# Side-chain swaps in a minibinder against a whitefly protein

The starting design was a helical minibinder of 69 residues, modelled against protein D3 isoform X3 from the whitefly Bemisia tabaci. Its second, third and fourth helices rested on a patch of target strands and the surrounding loops. All structures and outcomes here were predicted by computer, and binding was never measured.

Target: MYAHFDELTVTWISNETGEKIISNFGNVIRPQDLINIPTVEWKAEPNTNYTIIISEIDAPCRSSRYKVEKQVWLVVNIPQTNISAGKTLTSYARPTPWADSGEIRVQVSVYKQHKPGIDWSWVPRLYEKASDRSRECFSSKNFTQKYGMSDVIALNFFLTEWNPKVTYPEDEYESYEDEAQWL

Starting design: MSNEEFKKEILEELKKRGPKSLSEAYAIIRELMKEYMEKHGVPLSEAIKIMLELDLDALKEIVEENKKQ

Predicted structure:
Amino acid sequence: MYAHFDELTVTWISNETGEKIISNFGNVIRPQDLINIPTVEWKAEPNTNYTIIISEIDAPCRSSRYKVEKQVWLVVNIPQTNISAGKTLTSYARPTPWADSGEIRVQVSVYKQHKPGIDWSWVPRLYEKASDRSRECFSSKNFTQKYGMSDVIALNFFLTEWNPKVTYPEDEYESYEDEAQWL
Amino acid sequence: MSNEEFKKEILEELKKRGPKSLSEAYAIIRELMKEYMEKHGVPLSEAIKIMLELDLDALKEIVEENKKQ
Repeated sequence: MYAHFDELTVTWISNETGEKIISNFGNVIRPQDLINIPTVEWKAEPNTNYTIIISEIDAPCRSSRYKVEKQVWLVVNIPQTNISAGKTLTSYARPTPWADSGEIRVQVSVYKQHKPGIDWSWVPRLYEKASDRSRECFSSKNFTQKYGMSDVIALNFFLTEWNPKVTYPEDEYESYEDEAQWL
Repeated sequence: MSNEEFKKEILEELKKRGPKSLSEAYAIIRELMKEYMEKHGVPLSEAIKIMLELDLDALKEIVEENKKQ
């Protein structure tokens, strides 16, 4: 049975040019244009909470026989479209493909939450400077099935690649404890 | 036409058209999916699933072969 979902509108503002950069089903977005948290738009129902997942979907996982996901952003309990009122479980960090991987796919998806009062305490909190390893081996399918939100309502994807001229957070820090942390 | 048959057709068309980057390949794929949606009454969600189900390593292999020309 097909899940019926819509196009997800995902937009970054380029620090370099001030221009609007959008995801459009396999277009290339430069790493320098992915630094800031994107705006994400979908058709929300009243009195309904949503989850955003952004992940690299072609990422290797040493403990898995499959390619799985590396987390970019995970926000739960978003009331309607008010993302800032949601609970961030994985802080946004621009995608970090390996230098020799070429172009990789990044998926942006939104799920409708069907249960009130979900207990998120067992989900690790990953801050902006969390290591690549802590973000790896993620399964959107397992996560959404576990929390009763198996149907995606809107989706998009794009391509990006490593750029040696862009400073990645992991290149400067390897610990979530480098600075005082708060949510 | 089944989704598996259409995926095979996409790969064959990519070999013929010769994209030299994944971005160019996905531009062709988007064009083919638009035609597929119109011809078969397929919703957008199904088209997106097919696009994501295309094996990334296979697409990269086609692109690399085309660069050798």

At the center, the binder's Y26, I48, M51 and L52 covered a hydrophobic surface formed by the target's F25, L155, F157 and L159. Beside it, target R105 hydrogen-bonded to binder Y26 and to the backbone of L52 and L54. Farther out, binder R30 held the target's backbone at N24 and F25, while binder L22 and K60 met the loop carrying target E103.

## The hydrophobic center

Round 1 tried L52→Q in the binder's third helix, where the leucine lay against target L155 and F157. The swap underperformed the start in silico by a wide margin. Glutamine kept the backbone bond to target R105 and added a hydrogen bond to Q107, but it lost L155, and binder Y26 lost its bond to R105. The new polar contact was probably poor compensation for the lost hydrophobic packing.

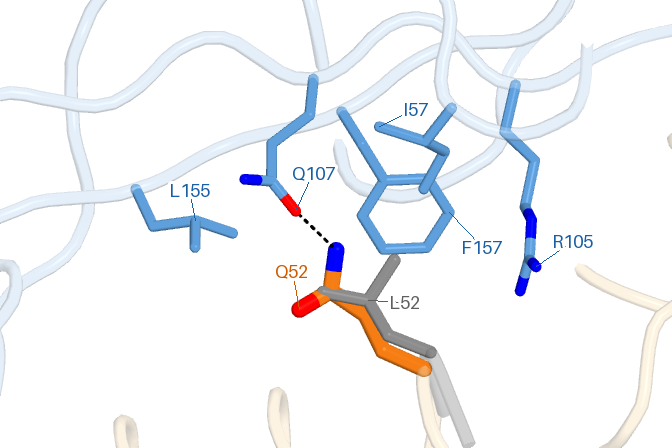
L52→Q near target Q107, L155 and F157, with the old side chain gray, the new one orange and target residues blue. In every panel, a dashed line is a polar contact in that particular model; the text follows the consensus of the predictions, so the two can differ.

Round 2 made the swap I48→P, one turn earlier, replacing an isoleucine that touched target F5 and F25. This version outperformed the start in silico and became the best design so far. Proline kept F25 and traded F5 for L155, while binder L52 gained contact with target Q107 and the salt bridge from binder D57 to target K67 disappeared. Proline often disrupts helices, but here a compact nonpolar residue may have let the helix sit more comfortably against the strands.

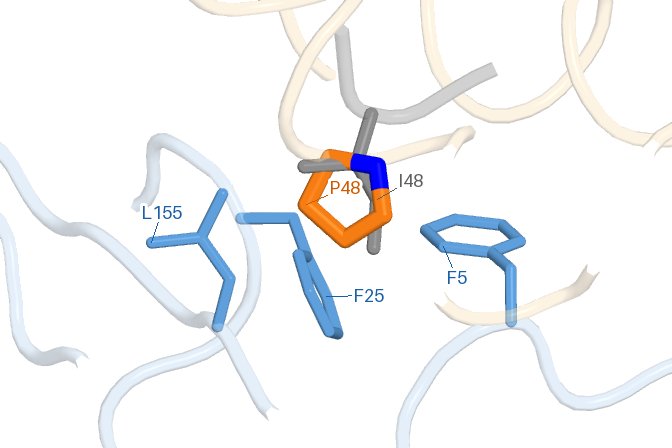
I48→P beside target F5, F25 and L155.

With P48 carried forward, round 3 tested Y26→F in the second helix, where the tyrosine covered target G26, F157 and L159. The prediction was essentially unchanged, and tyrosine stayed. Phenylalanine touched the same residues. In the P48 design, Y26 had no hydrogen bond to target R105, so removing its hydroxyl presumably cost little.

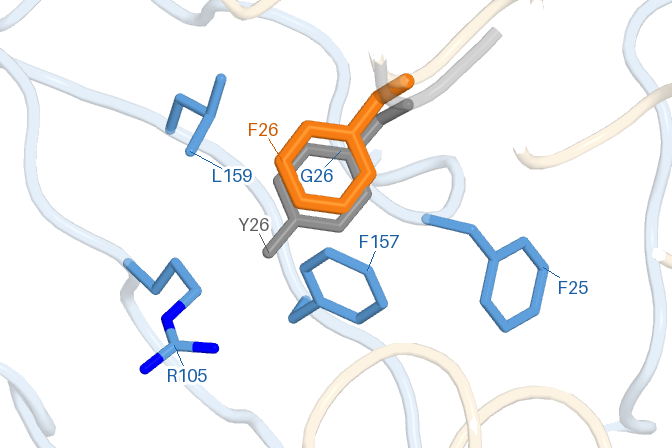
Y26→F among target G26, R105, F157 and L159.

Round 4 combined K49→Q and L52→W. The lysine only grazed target D151 and L155, while the leucine nestled against Q107, L155 and F157. Together, the swaps were expected to hurt badly. The binder settled into a different position, with both new residues reaching target F5, and W52 lacked the leucine's contact with F157 and backbone bond to R105. Tryptophan may have been too bulky for the site, though this round alone could not separate the swaps.

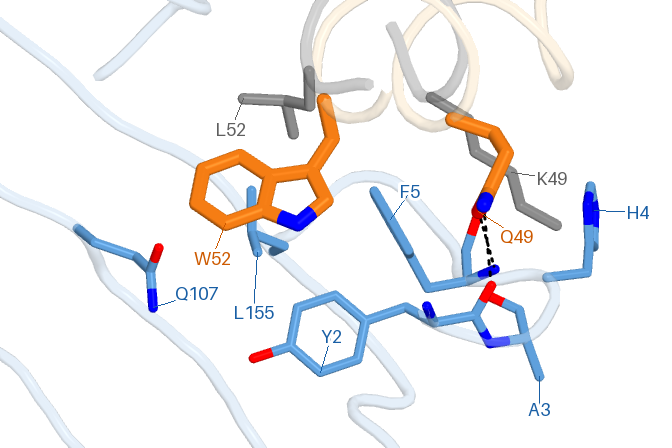
L52→W and K49→Q near target Y2, F5, Q107 and L155, with the old binder overlaid on the new pose.

## The rim of the interface

Round 5 paired L22→K with L44→I. Binder L22 leaned on target E103 and L159, and L44 made only glancing contact with target H4. The pair underperformed severely in silico. The binder could no longer be placed reliably, so there were no new contacts to interpret. Putting a charge beside hydrophobic L159 was a plausible cause, but neither swap was tested alone.

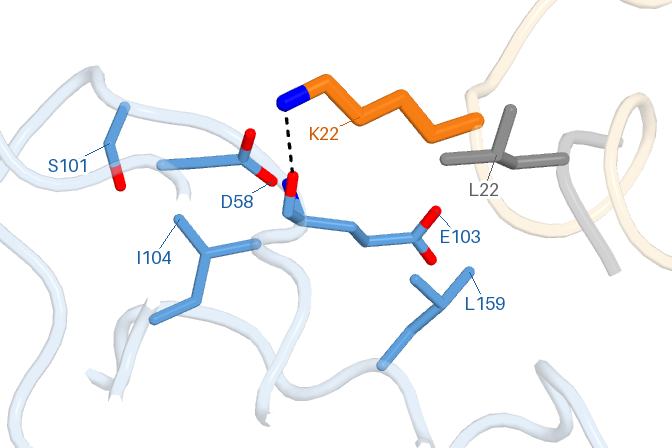
L22→K with target E103, I104 and L159.

In round 6, K49→Q was made by itself, at the lysine that skimmed target D151 and L155. It came out about level with the best design so far and was not kept. Glutamine still brushed L155, although binder L22 lost contact with target L159. Since this swap was harmless alone, L52→W was the likely source of the damage in round 4.

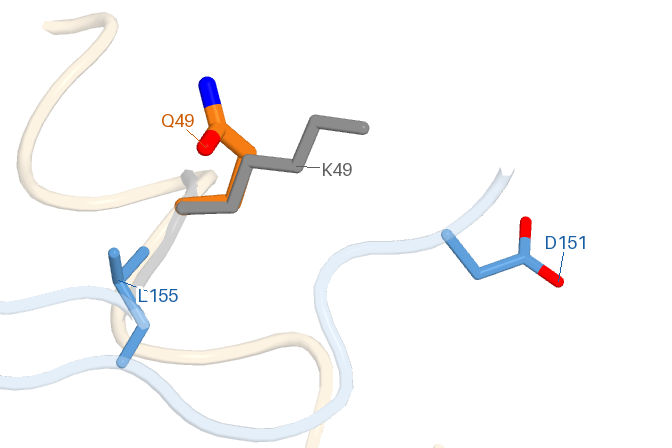
K49→Q next to target D151 and L155.

Round 7 replaced the same lightly engaged lysine through K49→W. In silico, the result underperformed heavily. Tryptophan left target D151 and L155 and found only a faint contact with Y111. Elsewhere, binder L22 came away from target E103, and binder R30 lost its bond to target N24. The large ring apparently found no pocket and disturbed the fit of the second helix.

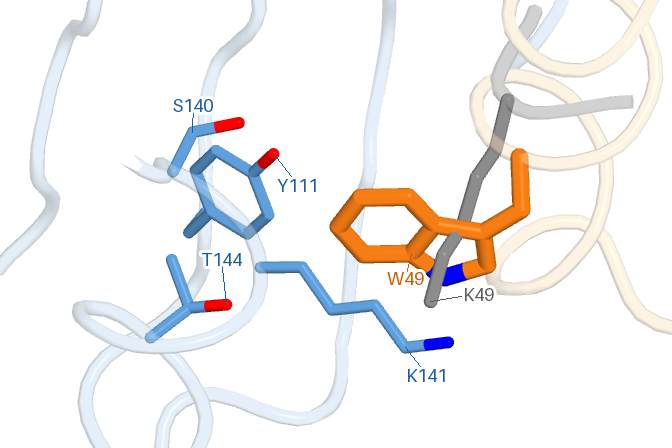
K49→W near target Y111, S140, K141 and T144, with the old binder overlaid on the new pose.

Round 8 tried K49→F, again beside target D151 and L155. This swap was expected to hurt, though less than tryptophan, and lysine remained. Phenylalanine made fuller contact with target V152 and L155, so the contacts did not explain the decline. One possibility is that this rim position, next to an acidic residue, preferred a flexible polar side chain.

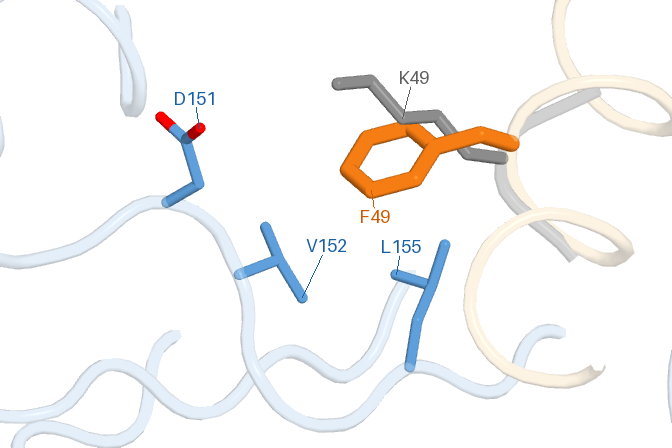
K49→F beside target D151, V152 and L155.

## Along the second helix

Round 9 brought together Y26→N and M37→W. The tyrosine spanned target G26, F157 and L159, whereas the methionine had no consistent partner on the target. The design underperformed the best so far by a long way in silico. Asparagine hydrogen-bonded to the backbone of G26 but did not reach F157 or L159, and W37 made no lasting contact. Losing the aromatic ring seemed the likelier cause, although a cost from W37 could not be excluded.

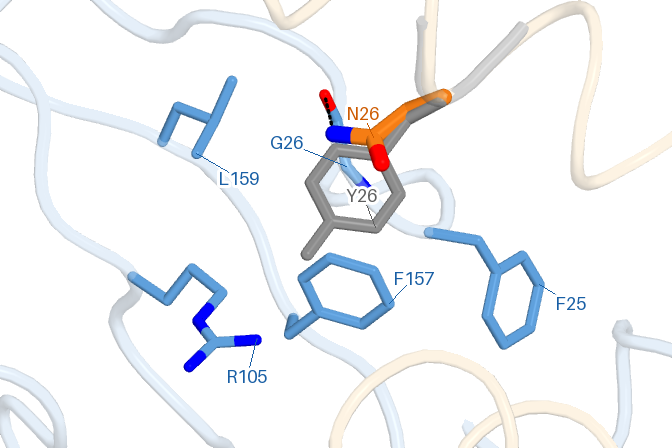
Y26→N among target G26, F157 and L159.

Round 10 tested K34→Q, at a lysine that did not reliably reach the target. The swap made no appreciable difference to the prediction and was set aside. Glutamine just reached target F5, and binder K60 lost a bond to the backbone of target E103. Position 34 was probably too peripheral for this mild change to matter.

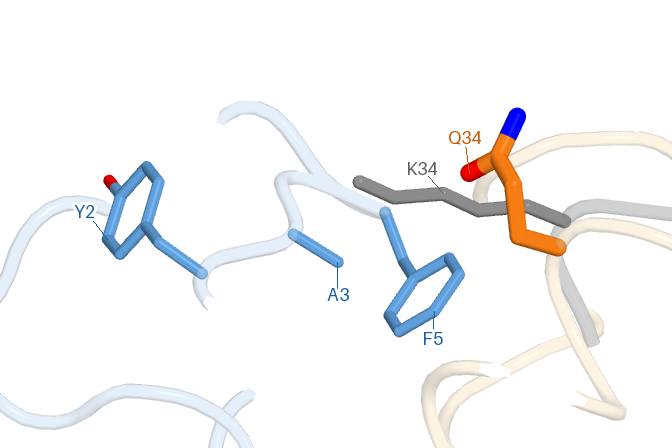
K34→Q near target Y2, A3 and F5.

## Around the target's F25

Round 11 introduced P48→N, where the proline sat against target F25 and L155. The change was expected to hurt greatly. Asparagine touched the same residues, and the salt bridge between binder D57 and target K67 returned, so the contacts alone gave no explanation. A likely reason was that an amide between hydrophobic side chains gives up its hydrogen bonds to water with little to replace them.

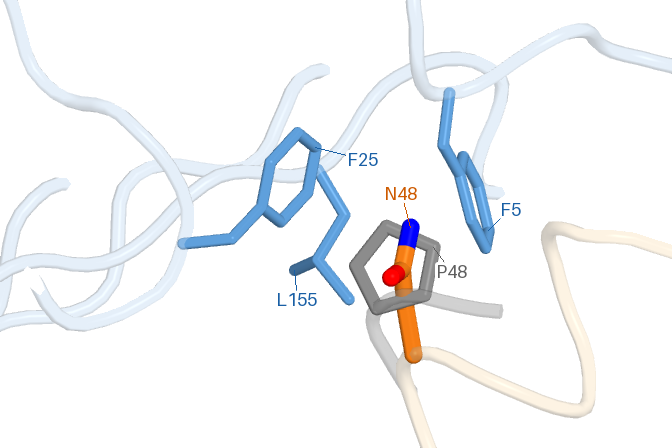
P48→N with target F5, F25 and L155.

The swap in round 12 was M51→L, at a methionine bridging target F25 and F157. It underperformed sharply in silico. Leucine held F157 but lost F25, and binder K60 lost its bonds to the target's backbone at S101 and E103. Both side chains are hydrophobic, which suggested that shape mattered: unbranched methionine can stretch farther than leucine.

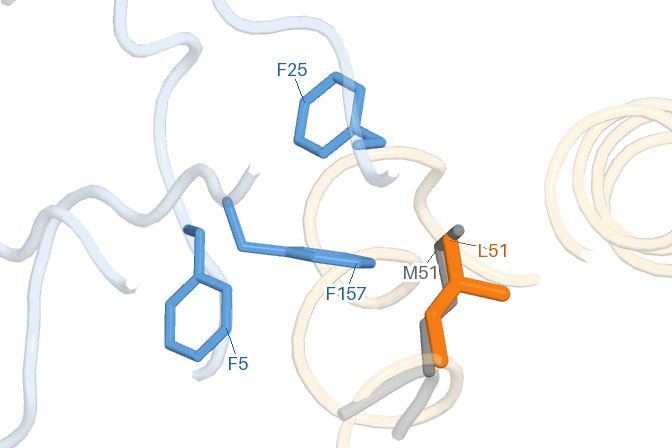
M51→L beside target F25 and F157.

Round 13 combined R30→F and K49→I. The arginine hydrogen-bonded to the backbone of target N24 and F25, and the lysine lay just within reach of target D151 and L155. The combination was expected to hurt a great deal. The binder moved, bringing F30 against target F5 and F25 and I49 against target K141, while binder P48 and M51 both left F25. Phenylalanine cannot make arginine's side-chain hydrogen bonds, which may have helped position the binder, but either swap could have driven the movement.

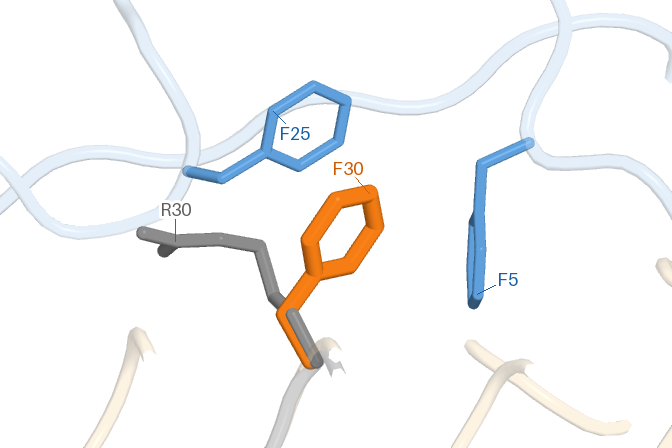
R30→F near target F5 and F25, with the old binder overlaid on the new pose.

## The target's E103 loop and the neighboring core

Round 14 made the swaps P48→A and L56→Y. The proline touched target F25 and L155, and the leucine, in the fourth helix, rested on target D58 and R105. The pair outperformed the best design so far in silico, and both swaps were carried forward.

Alanine preserved the proline's contacts. Tyrosine kept the leucine's, added target I104 and hydrogen-bonded to the backbone of E103. Binder S23 also gained bonds to E103 and binder L44 met target E7, although the bonds from binder R30 to target N24 and binder K60 to target E103 were lost. Alanine suits a helix, and tyrosine offers both a broad ring and a polar tip, so either or both may have contributed.

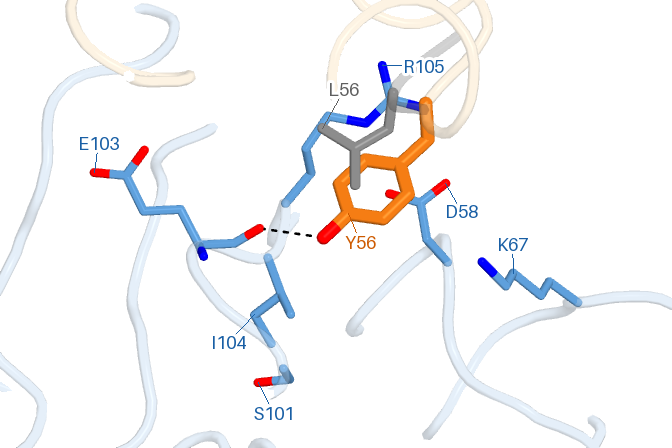
L56→Y among target D58, E103, I104 and R105.

Round 15 repeated M51→L in this new background, where the methionine still spanned target F25 and F157. It underperformed in silico, though less severely than before. Leucine again lost F25, and binder L22 and S23 lost their hydrogen bonds to target E103. Seeing the same local loss in both backgrounds supported the idea that this position needed methionine's reach.

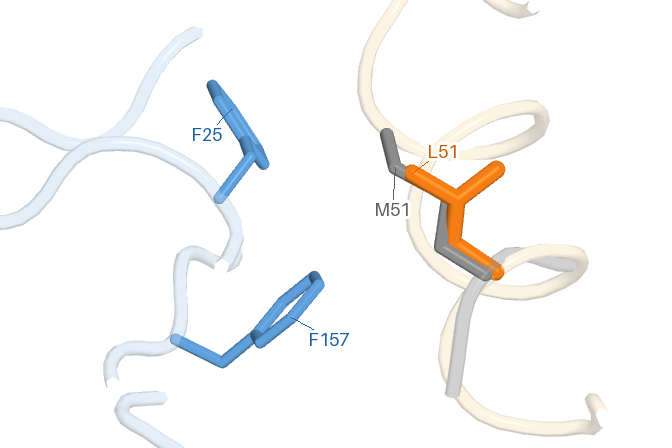
M51→L with target F25 and F157.

Round 16 revisited Y26→F. The tyrosine still covered target G26, F157 and L159, but now also touched and hydrogen-bonded to R105. This time the swap was expected to hurt severely. Phenylalanine retained the ring contacts but lost the hydrogen bond, and the backbone bond from binder L54 to R105 vanished too. The contrast with round 3 suggested that the hydroxyl mattered when it took part in the network around R105.

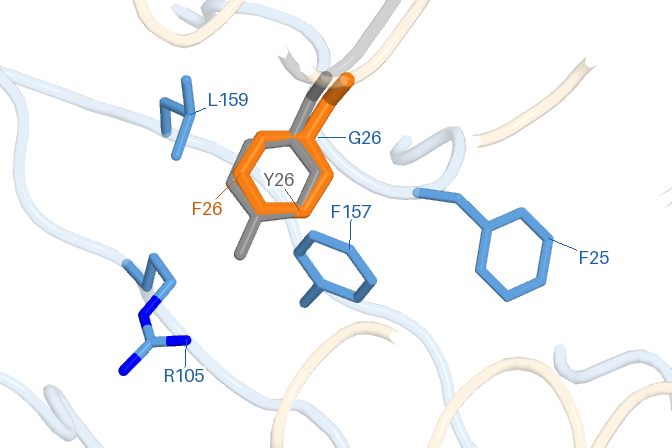
Y26→F beside target G26, R105, F157 and L159.

Round 17 joined M37→W with A48→F. The methionine now touched target Y2, and the alanine lay against target F25 and L155. The design underperformed by a large margin in silico and was dropped. W37 had no stable partner, F48 exchanged target L155 for F5, and binder L44 lost target E7 and F25. A large ring at position 48 may have wedged the third helix out of place, but M37→W was never tried alone and could have shared the blame.

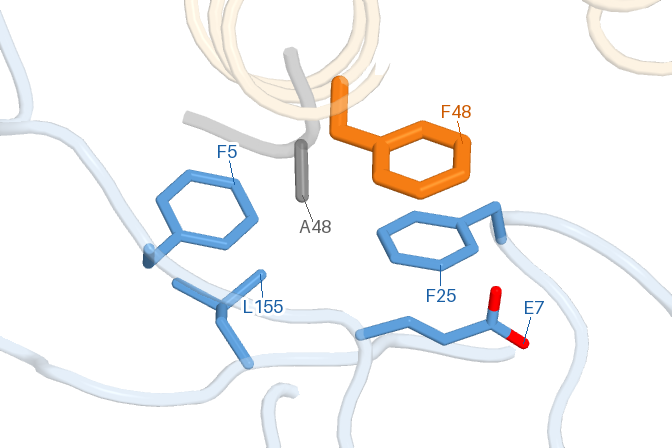
A48→F among target F5, E7, F25 and L155.

## The interface as a whole

The best design overall came from round 14 and differed from the start by I48→A and L56→Y. It outperformed the start in silico, and its interface was predicted with confidence.

Final design: MSNEEFKKEILEELKKRGPKSLSEAYAIIRELMKEYMEKHGVPLSEAAKIMLELDYDALKEIVEENKKQ

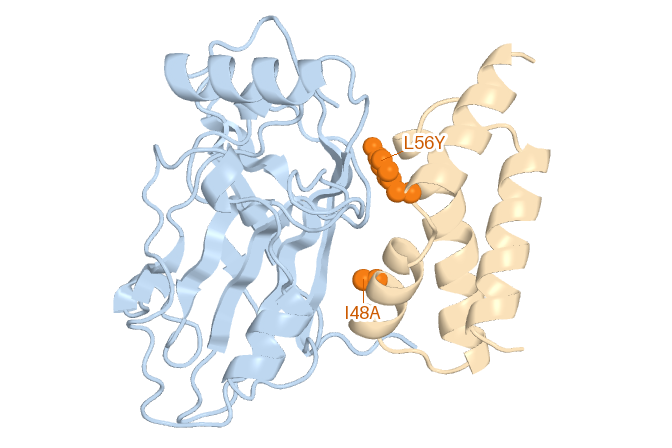
The final complex, with the target pale blue, the binder pale orange and the changed side chains, A48 and Y56, as orange spheres.

The predictions favored a close nonpolar fit over the target's F25, L155, F157 and L159. On the binder, that meant a compact residue such as alanine or proline at 48, methionine at 51, leucine at 52 and tyrosine at 26, whose hydroxyl could also engage target R105. Tyrosine at 56, leucine at 22 and arginine at 30 suited the flanking target loops, though the evidence for each came from paired swaps. At binder position 49, lysine or glutamine fared better than an aromatic ring.

The predictions argued against polar amides in the binder's hydrophobic center, a shorter branched chain at 51, and probably large rings at 48 or 52. They favored keeping the central side chains snug and nonpolar, with hydrogen bonds around them to the target's R105, its E103 loop and its backbone near F25.